# Designing a minibinder for Gsl2172

A tyrosine on a helix of the Gsl2172 protein, from Gloeobacterales, offers a binder both an aromatic ring and a hydroxyl group. It shares its site with the target's N-terminal loop and several strand residues. All structures and outcomes here come from prediction, and none is measured in an assay.

Target sequence: MLILNKASVDLCPIRRSRRSGIEVGLKFGDHLFYPCSNFAATEMREAIAFYRSCPGSSLIVSDEDGFQVWCNLPNLETVDAVGEKELSTVAA

Starting binder, 86 residues: SLKKIMKEIIKFIAKEIPDISPIEIAYLYSLMKTATSGGGGAKKARKEFVRLMTNVARNMKFLAQTKKEKKIAKKLEKLVKKLKKQ

In silico complex, binder last:
Amino acid sequence: MLILNKASVDLCPIRRSRRSGIEVGLKFGDHLFYPCSNFAATEMREAIAFYRSCPGSSLIVSDEDGFQVWCNLPNLETVDAVGEKELSTVAA
Amino acid sequence: SLKKIMKEIIKFIAKEIPDISPIEIAYLYSLMKTATSGGGGAKKARKEFVRLMTNVARNMKFLAQTKKEKKIAKKLEKLVKKLKKQ
């Protein structure tokens, strides 16, 4: 598993469906991820164990506060696919 | 060459690191392509590749439970040092 720096990842607005709200997602290659679990800076072993237990693809991202495990869902969409300009206006 | 060493590292971790995913491997190949392109972002991509591989080596060493796992972590650490000297 890679442990990515949060400053180095491509964060983007996502939604799970037309009806869901917009949340922060992670774009990694051609795949989208949502935040699944958080772990403290002292909980690296626990974060890795969670990553290993995931049935699908997941990623570990680190920052100054600790570790996040991000989970892949195949039906996630970027807001880019539904009109980035219009979303930016609405979200303001 | 830089590309040869990066490719060697990616092939090594793909074979020897049991929990690395195809998504993560594809990302590493993409970083290698950018880092060796001679274009804009090459320096940044190289730094990110080095940072990631250093982190993988450190974590593998930290989590290693068997002699085999410890040997793999040490070999990866050597490859990363070789990469940094390029």
């Amino acid at each position: 598993m890679l442990i990515l720096n949060k400053a180095s990842v491509d964060l983007c607005p996502i939604r799970r469906s037309r009806r869901s709200g917009i949340e922060v997602g992670l774009k990694f290659g051609d795949h989208l991820f949502y935040p699944c679990s958080n772990f403290a800076a002292t909980e690296m072993r626990e974060a890795i164990a969670f990553y290993r237990s995931c049935p699908g693809s997941s990623l570990i991202v680190s920052d100054e506060d600790g570790f996040q495990v991000w989970c892949n869902l195949p039906n996630l969409e970027t807001v880019d696919a539904v009109g980035e300009k219009e979303l930016s206006t609405v979200a303001a | 060459s830089l590309k040869k060493i990066m490719k060697e590292i990616i092939k090594f971790i793909a074979k020897e690191i049991p929990d690395i995913s195809p998504i993560e491997i594809a990302y590493l190949y993409s970083l290698m392509k950018t880092a060796t392109s001679g274009g804009g972002g090459a320096k940044k991509a190289r730094k990110e590749f080095v940072r990631l591989m250093t982190n993988v080596a450190r974590n593998m060493k930290f989590l290693a439970q068997t002699k085999k796992e410890k040997k793999i972590a040490k070999k990866l650490e050597k490859l990363v040092k070789k990469l940094k000297k390029q």

At the start, the binder's Asp19 and Glu24 hydrogen-bond to that tyrosine, Tyr51, and to the backbone of target Met1 and Leu2, respectively. Binder helix 2 rests on target Phe28, His31 and Phe33, while helix 3 reaches target Leu4, Arg45 and Ile48. Each trial mutates the running best binder and is compared with it.

## Trial 1: I17H+V56D+N59I

Problem: What follows from I17H in a loop, with V56D+N59I in helix 3?

Solution: Predicted affinity increases, and this becomes the running best. Val56 and Asn59 only graze the target, whereas Asp56 hydrogen-bonds to the backbone of target Met1 and Ile59 packs against target Met1, Ile3 and Met44. His17, like the isoleucine before it, hardly touches. Binder Asp19 gains packing on target Arg52 but gives up one bond to Met1, and binder Leu52 leaves target Leu4. The helix 3 mutations plausibly help, though neither is isolated.

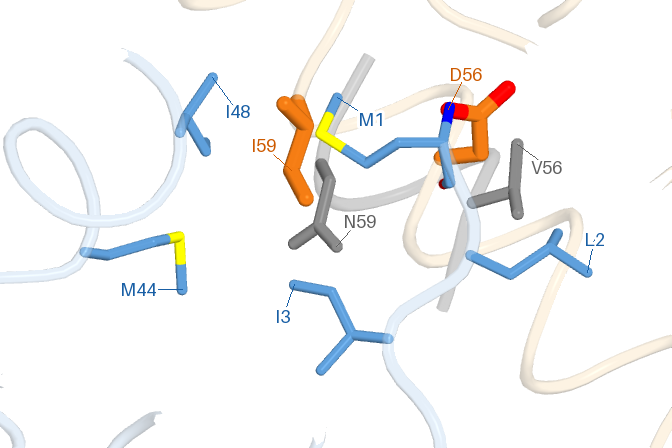
N59I and V56D near target Met1, Ile3 and Met44, with old side chains gray, new ones orange and target residues blue. The close-ups each come from a single predicted structure, whose polar contacts are dashed; a bond that most other predictions lack is treated as absent in the text.

## Trial 2: D19F

Problem: How does an aromatic ring fare at loop position 19?

Solution: The calculation disfavors D19F. Phe19 packs against target Met1, Tyr51 and Arg52, but loses the aspartate's salt bridge to Arg52 and its backbone bond to Met1. The extra packing apparently cannot replace these polar contacts.

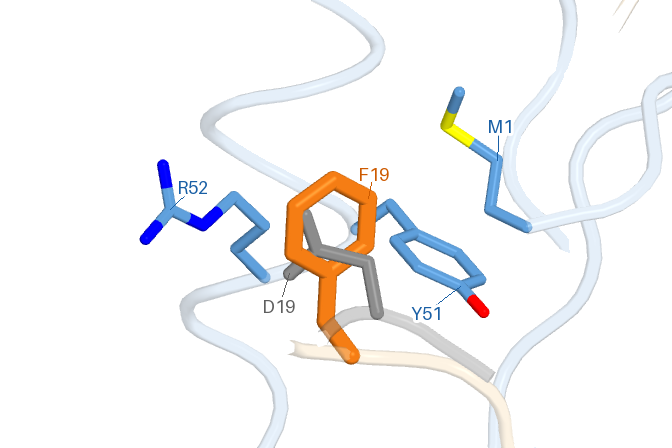
D19F beside target Met1, Tyr51 and Arg52.

## Trial 3: D19E+Y27H+M53Q

Problem: What does D19E do alongside Y27H in helix 2 and M53Q in helix 3?

Solution: The predicted effect is strongly negative, and no reliable pose emerges. A longer acid may misalign the salt bridge to target Arg52. Tyr27's packing on target Phe28 and Met53's slight contact with target Leu2 are also at stake, so the cause is unresolved.

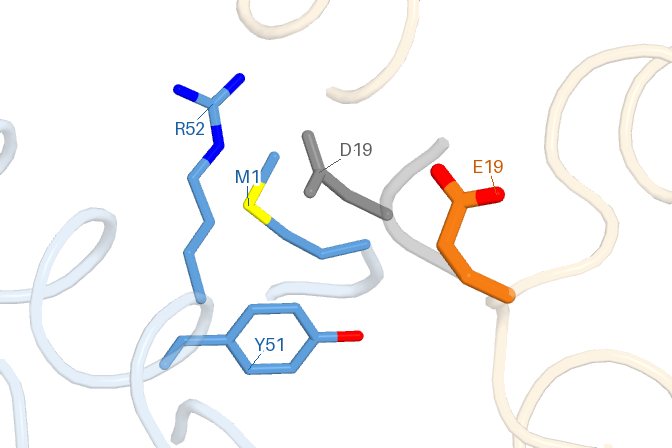
D19E laid onto the earlier pose, near target Met1, Tyr51 and Arg52.

## Trial 4: E24L+L52Y+D56N

Problem: What comes of E24L in helix 2, with L52Y+D56N in helix 3?

Solution: Predicted affinity decreases sharply, leaving the binder's placement uncertain. Leucine cannot make Glu24's hydrogen bonds to target Tyr51 and the Leu2 backbone. Tyr52 might also crowd target Leu2, and Asn56 removes a charge beside target Met1.

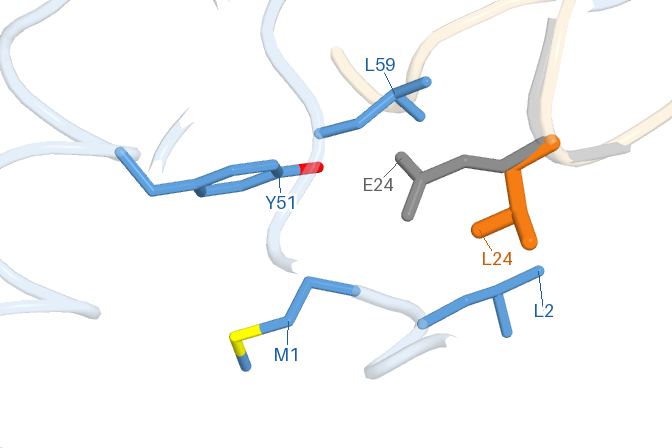
E24L overlaid on the earlier pose, with target Leu2, Tyr51 and Leu59.

## Trial 5: S21R+E24K+N55R

Problem: How do three positive side chains, S21R+E24K+N55R, affect the design?

Solution: They are strongly disfavored by the calculation, which finds no dependable pose. Ser21 and Asn55 only brush target Tyr51 and Ile3, respectively. The likelier cause is Lys24, which cannot accept hydrogen bonds as glutamate does.

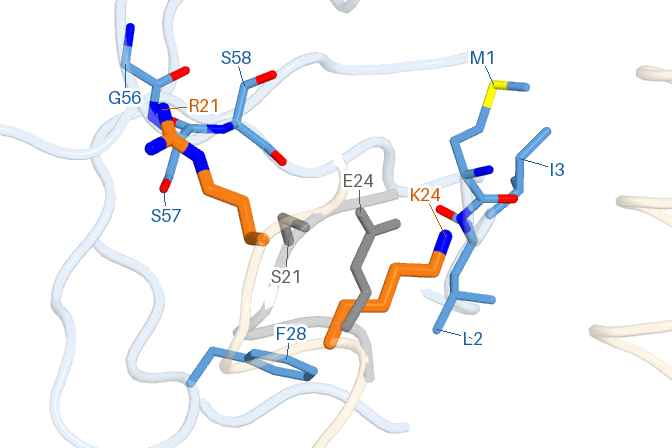
E24K and S21R placed on the earlier pose, near target Met1, Leu2 and Ser57.

## Trial 6: E24R

Problem: What does E24R do on its own?

Solution: Predicted affinity decreases steeply, with no trustworthy pose. This mutation isolates position 24. Glutamate packs among target Leu2, Tyr51 and Leu59 while accepting hydrogen bonds, a role that probably does not suit a bulkier, positive donor.

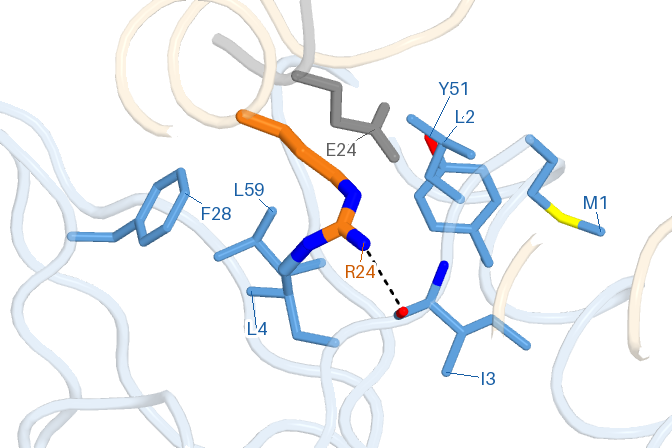
E24R with target Leu2, Tyr51 and Leu59.

## Trial 7: M53L+D56W+F62G

Problem: How does helix 3 respond to M53L+D56W+F62G?

Solution: Predicted affinity is essentially unchanged, and the running best stays. Trp56 trades aspartate's hydrogen bond for packing on target Met1. Leu53 loses a faint contact with target Leu2, and Gly62 loses phenylalanine's packing on target Arg45. These contacts may be dispensable, or the changes may offset each other.

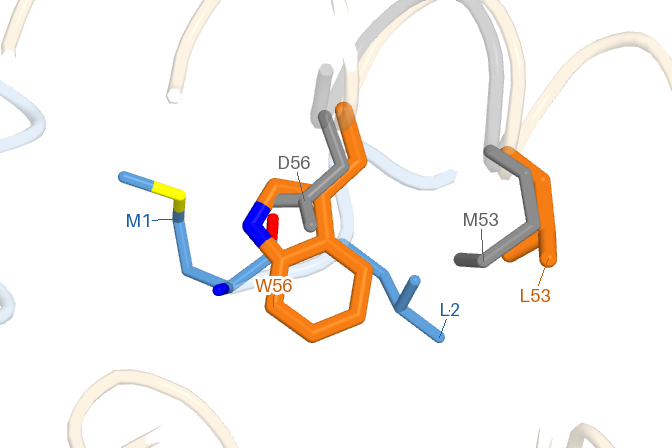
D56W and M53L beside target Met1 and Leu2.

## Trial 8: I20F

Problem: What happens with phenylalanine at loop position 20?

Solution: The predicted effect is positive, and I20F joins the running best. Both side chains pack on target Met1 and Leu2, but the broader ring may cover this hydrophobic pair more fully. Binder Tyr27 now reaches Leu2 as well.

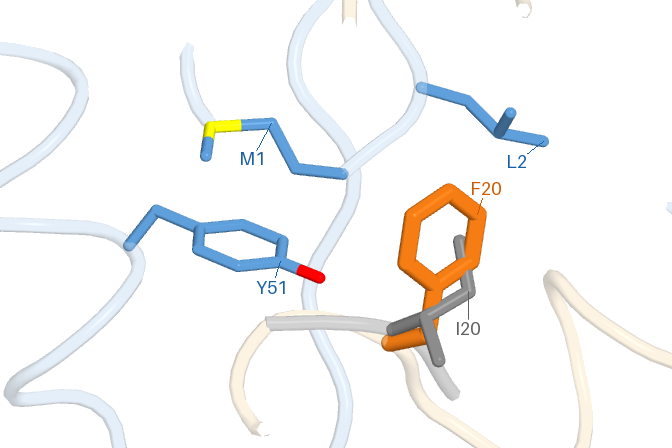
I20F near target Met1, Leu2 and Tyr51.

## Trial 9: R51N

Problem: What is the effect of R51N in helix 3?

Solution: Predicted affinity decreases. Binder Arg51 hydrogen-bonds to the backbone of target Ile3, while Asn51 makes no lasting contact. Asparagine can also donate a hydrogen bond, but is probably too short to reach.

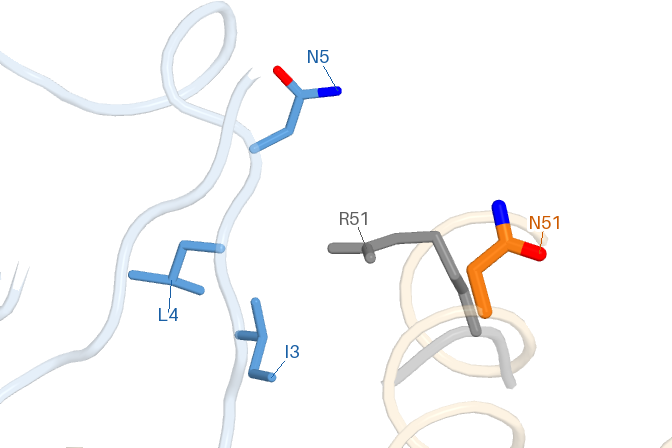
R51N near target Ile3, Leu4 and Asn5.

## Trial 10: F62A

Problem: What does trimming helix 3 with F62A do?

Solution: The predicted effect is neutral, so the mutation is not kept. Phe62 packs on target Arg45, which Ala62 merely skims. As trial 7 suggests, this contact seems to contribute little.

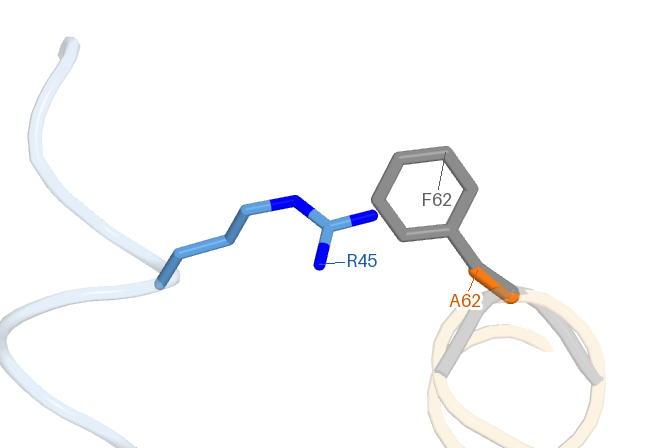
F62A beside target Arg45.

## Trial 11: I23L+E24Y+L63V

Problem: How does I23L+E24Y in helix 2 combine with L63V in helix 3?

Solution: The calculation strongly disfavors the combination and cannot place it confidently. Losing Glu24's carboxylate could suffice. Ile23's fit against target Phe28, His31, Phe33 and Ser57, and Leu63's against target Ile48, cannot be judged separately.

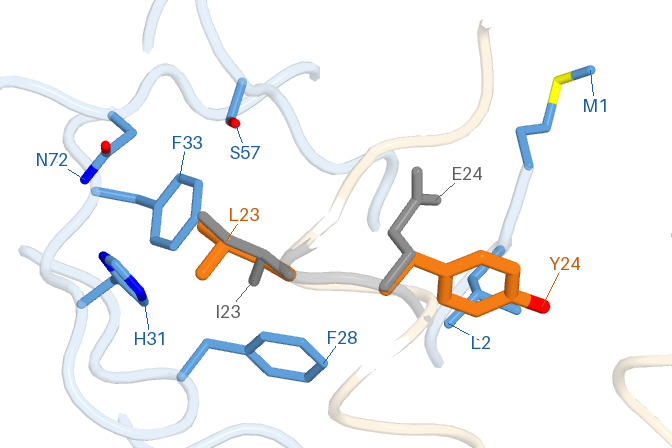
E24Y and I23L laid onto the earlier pose, near target Leu2, Phe28, His31 and Phe33.

## Trial 12: D19L+D56E+L63Y

Problem: What results from D19L in the loop, with D56E+L63Y in helix 3?

Solution: A large decrease in predicted affinity follows. Leu19 loses the salt bridge to target Arg52, and both it and Glu56 lose hydrogen bonds to target Met1. Tyr63 adds packing on Arg52, apparently too little to compensate. The loss at position 19 echoes trial 2, though it is not isolated here.

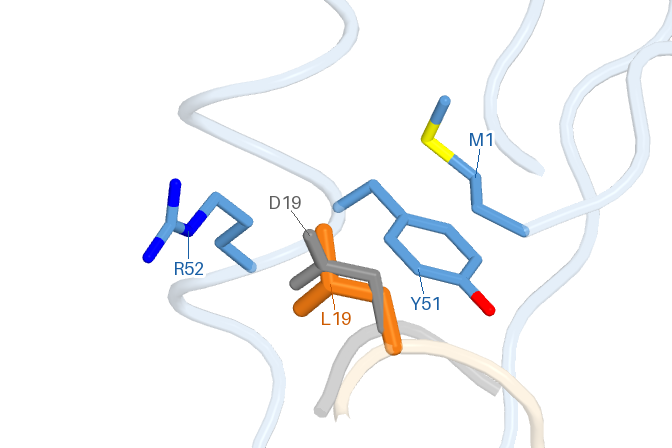
D19L with target Met1, Tyr51 and Arg52.

## Trial 13: F20L+E24D+R51A

Problem: What do the smaller side chains of F20L+E24D+R51A bring?

Solution: The predicted effect is heavily negative, with no settled pose. Asp24 keeps the charge but may fall short of target Leu2 and Tyr51. The variant also drops the Phe20 ring and Arg51's bond to target Ile3, so length at position 24 is only one suspect.

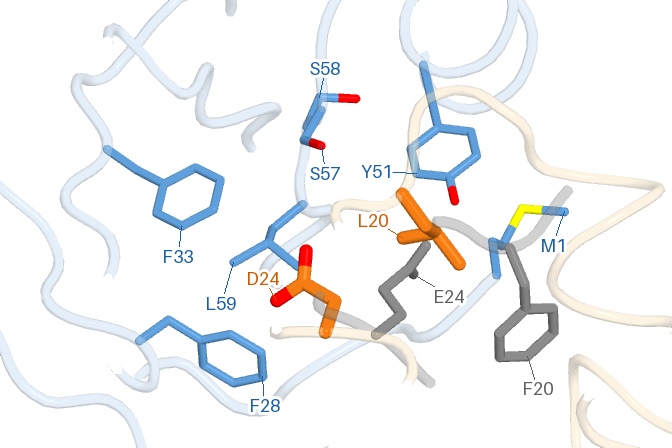
E24D and F20L overlaid on the earlier pose, near target Met1, Tyr51 and Leu59.

## Trial 14: E24R

Problem: How does E24R fare now that the binder carries Phe20?

Solution: Predicted affinity again decreases sharply, and the pose is unreliable. The neighboring ring evidently does not make up for glutamate's bonds to target Leu2 and Tyr51.

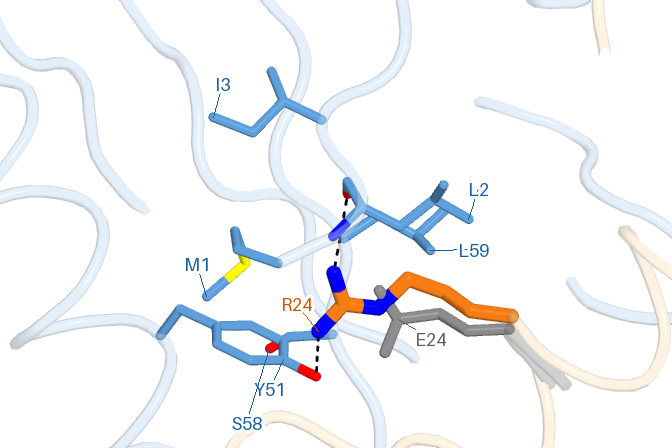
E24R among target Met1, Leu2, Tyr51 and Leu59.

## Trial 15: K75E

Problem: What does a charge reversal in helix 4 do?

Solution: K75E leaves predicted affinity about the same and is not kept. Neither side chain makes steady contact with the target, which likely explains the indifference.

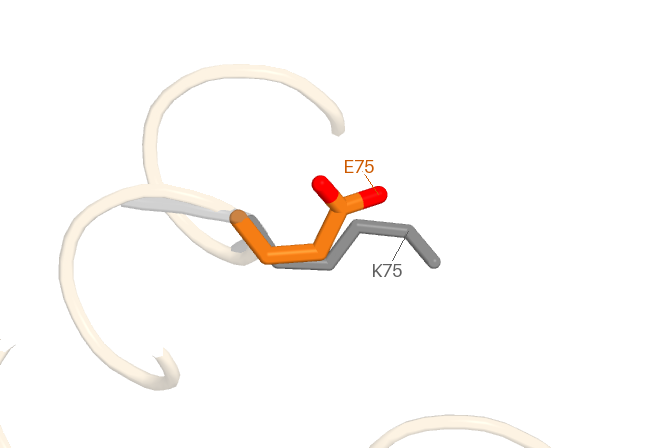
K75E, with no target residue close enough to draw.

## Trial 16: Y27E

Problem: What follows from an acid at position 27 in helix 2?

Solution: The calculation shows no clear preference, so Tyr27 stays. Glu27 still packs on target Leu2 and Phe28, perhaps through its methylene groups, suggesting that a ring is optional here.

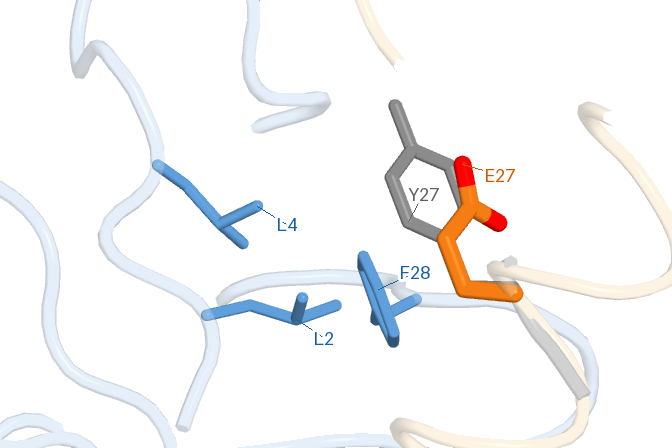
Y27E near target Leu2, Leu4 and Phe28.

## Trial 17: K11E+N55V+F62A

Problem: How does K11E in helix 1 fare with N55V+F62A in helix 3?

Solution: The set is favored by the calculation and enters the running best. Val55 packs on target Ile3, which Asn55 only grazes. Position 11 makes no steady contact either way, and Ala62 gives up target Arg45, a mutation that is neutral alone. The new hydrophobic contact is the likeliest explanation, though N55V is not tested alone.

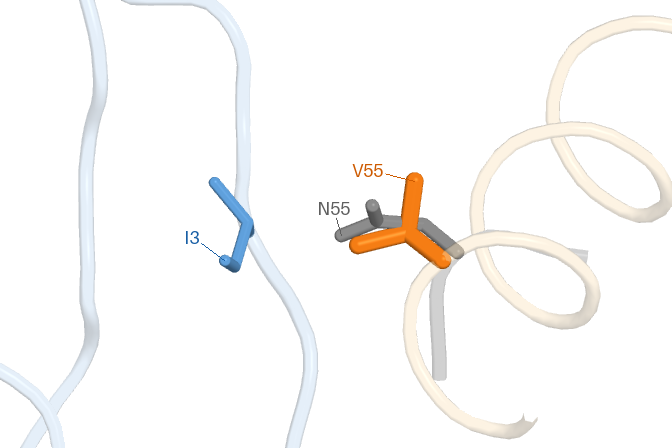
N55V beside target Ile3.

## Trial 18: D19I+L52A+M53L

Problem: What comes of D19I in the loop, with L52A+M53L in helix 3?

Solution: Predicted affinity decreases greatly. Ile19 keeps the backbone bond to target Met1 but loses the one to Tyr51 and the salt bridge to Arg52. Ala52 gives up most of leucine's contact with target Leu2, while position 53 stays marginal. The polar and packing losses may both count.

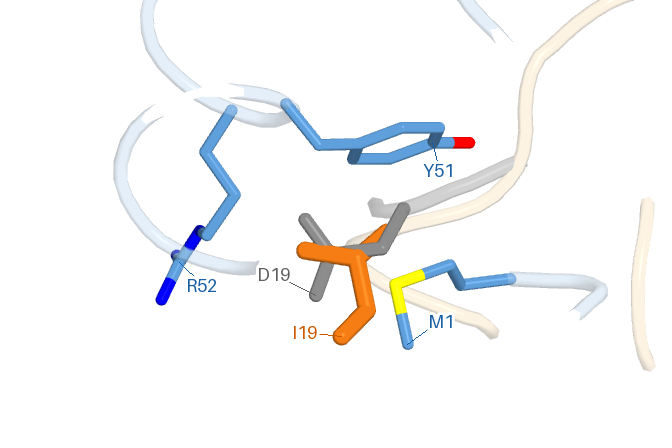
D19I with target Met1, Tyr51 and Arg52.

## Trial 19: E24W+L52S+L63P

Problem: What is the effect of E24W in helix 2, with L52S+L63P in helix 3?

Solution: The predicted effect is strongly negative, and no convincing pose appears. Tryptophan removes Glu24's carboxylate, serine offers target Leu2 little hydrophobic surface, and proline may distort the helix beside target Ile48. Any of these could contribute.

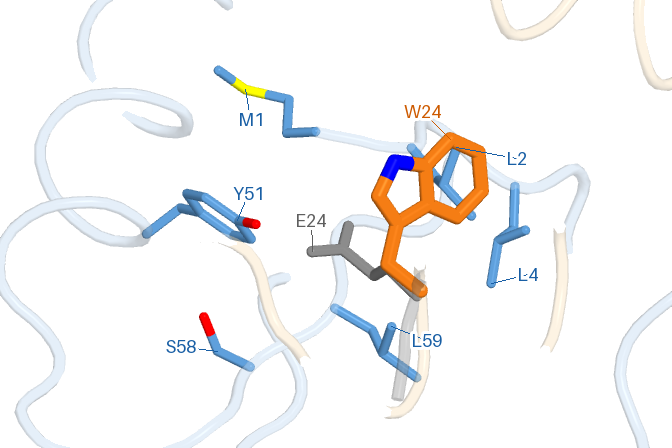
E24W placed on the earlier pose, near target Leu2, Tyr51 and Leu59.

## The final design

The best design comes from trial 17 and carries K11E+I17H+I20F+N55V+V56D+N59I+F62A. Its predicted affinity is far higher than the starting binder's, and its interface is modelled with confidence.

Final sequence: SLKKIMKEIIEFIAKEHPDFSPIEIAYLYSLMKTATSGGGGAKKARKEFVRLMTVDARIMKALAQTKKEKKIAKKLEKLVKKLKKQ

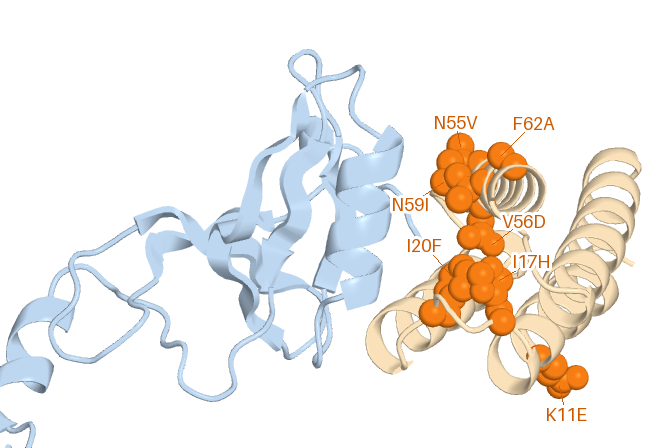
The final complex, with the target pale blue, the binder pale orange and side chains that differ from the start as orange spheres.

## What this target wants

The predictions favor two acids on the binder: Glu24, bonded to target Tyr51 and the Leu2 backbone, and Asp19, paired with target Arg52. Every variant replacing either fares worse, even with the other acid, although those conservative swaps come with additional mutations. Binder Arg51 supplies a long donor for the backbone of target Ile3.

Around these, the calculation favors hydrophobic cover for the target's N-terminus: Phe20 on Met1 and Leu2, and probably Val55 and Ile59 on Ile3. Binder Ile23, Leu28, Leu52 and Leu63 complete the packing, though their separate contributions are untested. Positions 27, 62 and 75 tolerate the single mutations tried. The predictions argue against positive charge at binder position 24, a hydrophobic side chain at 19 and a short one at 51.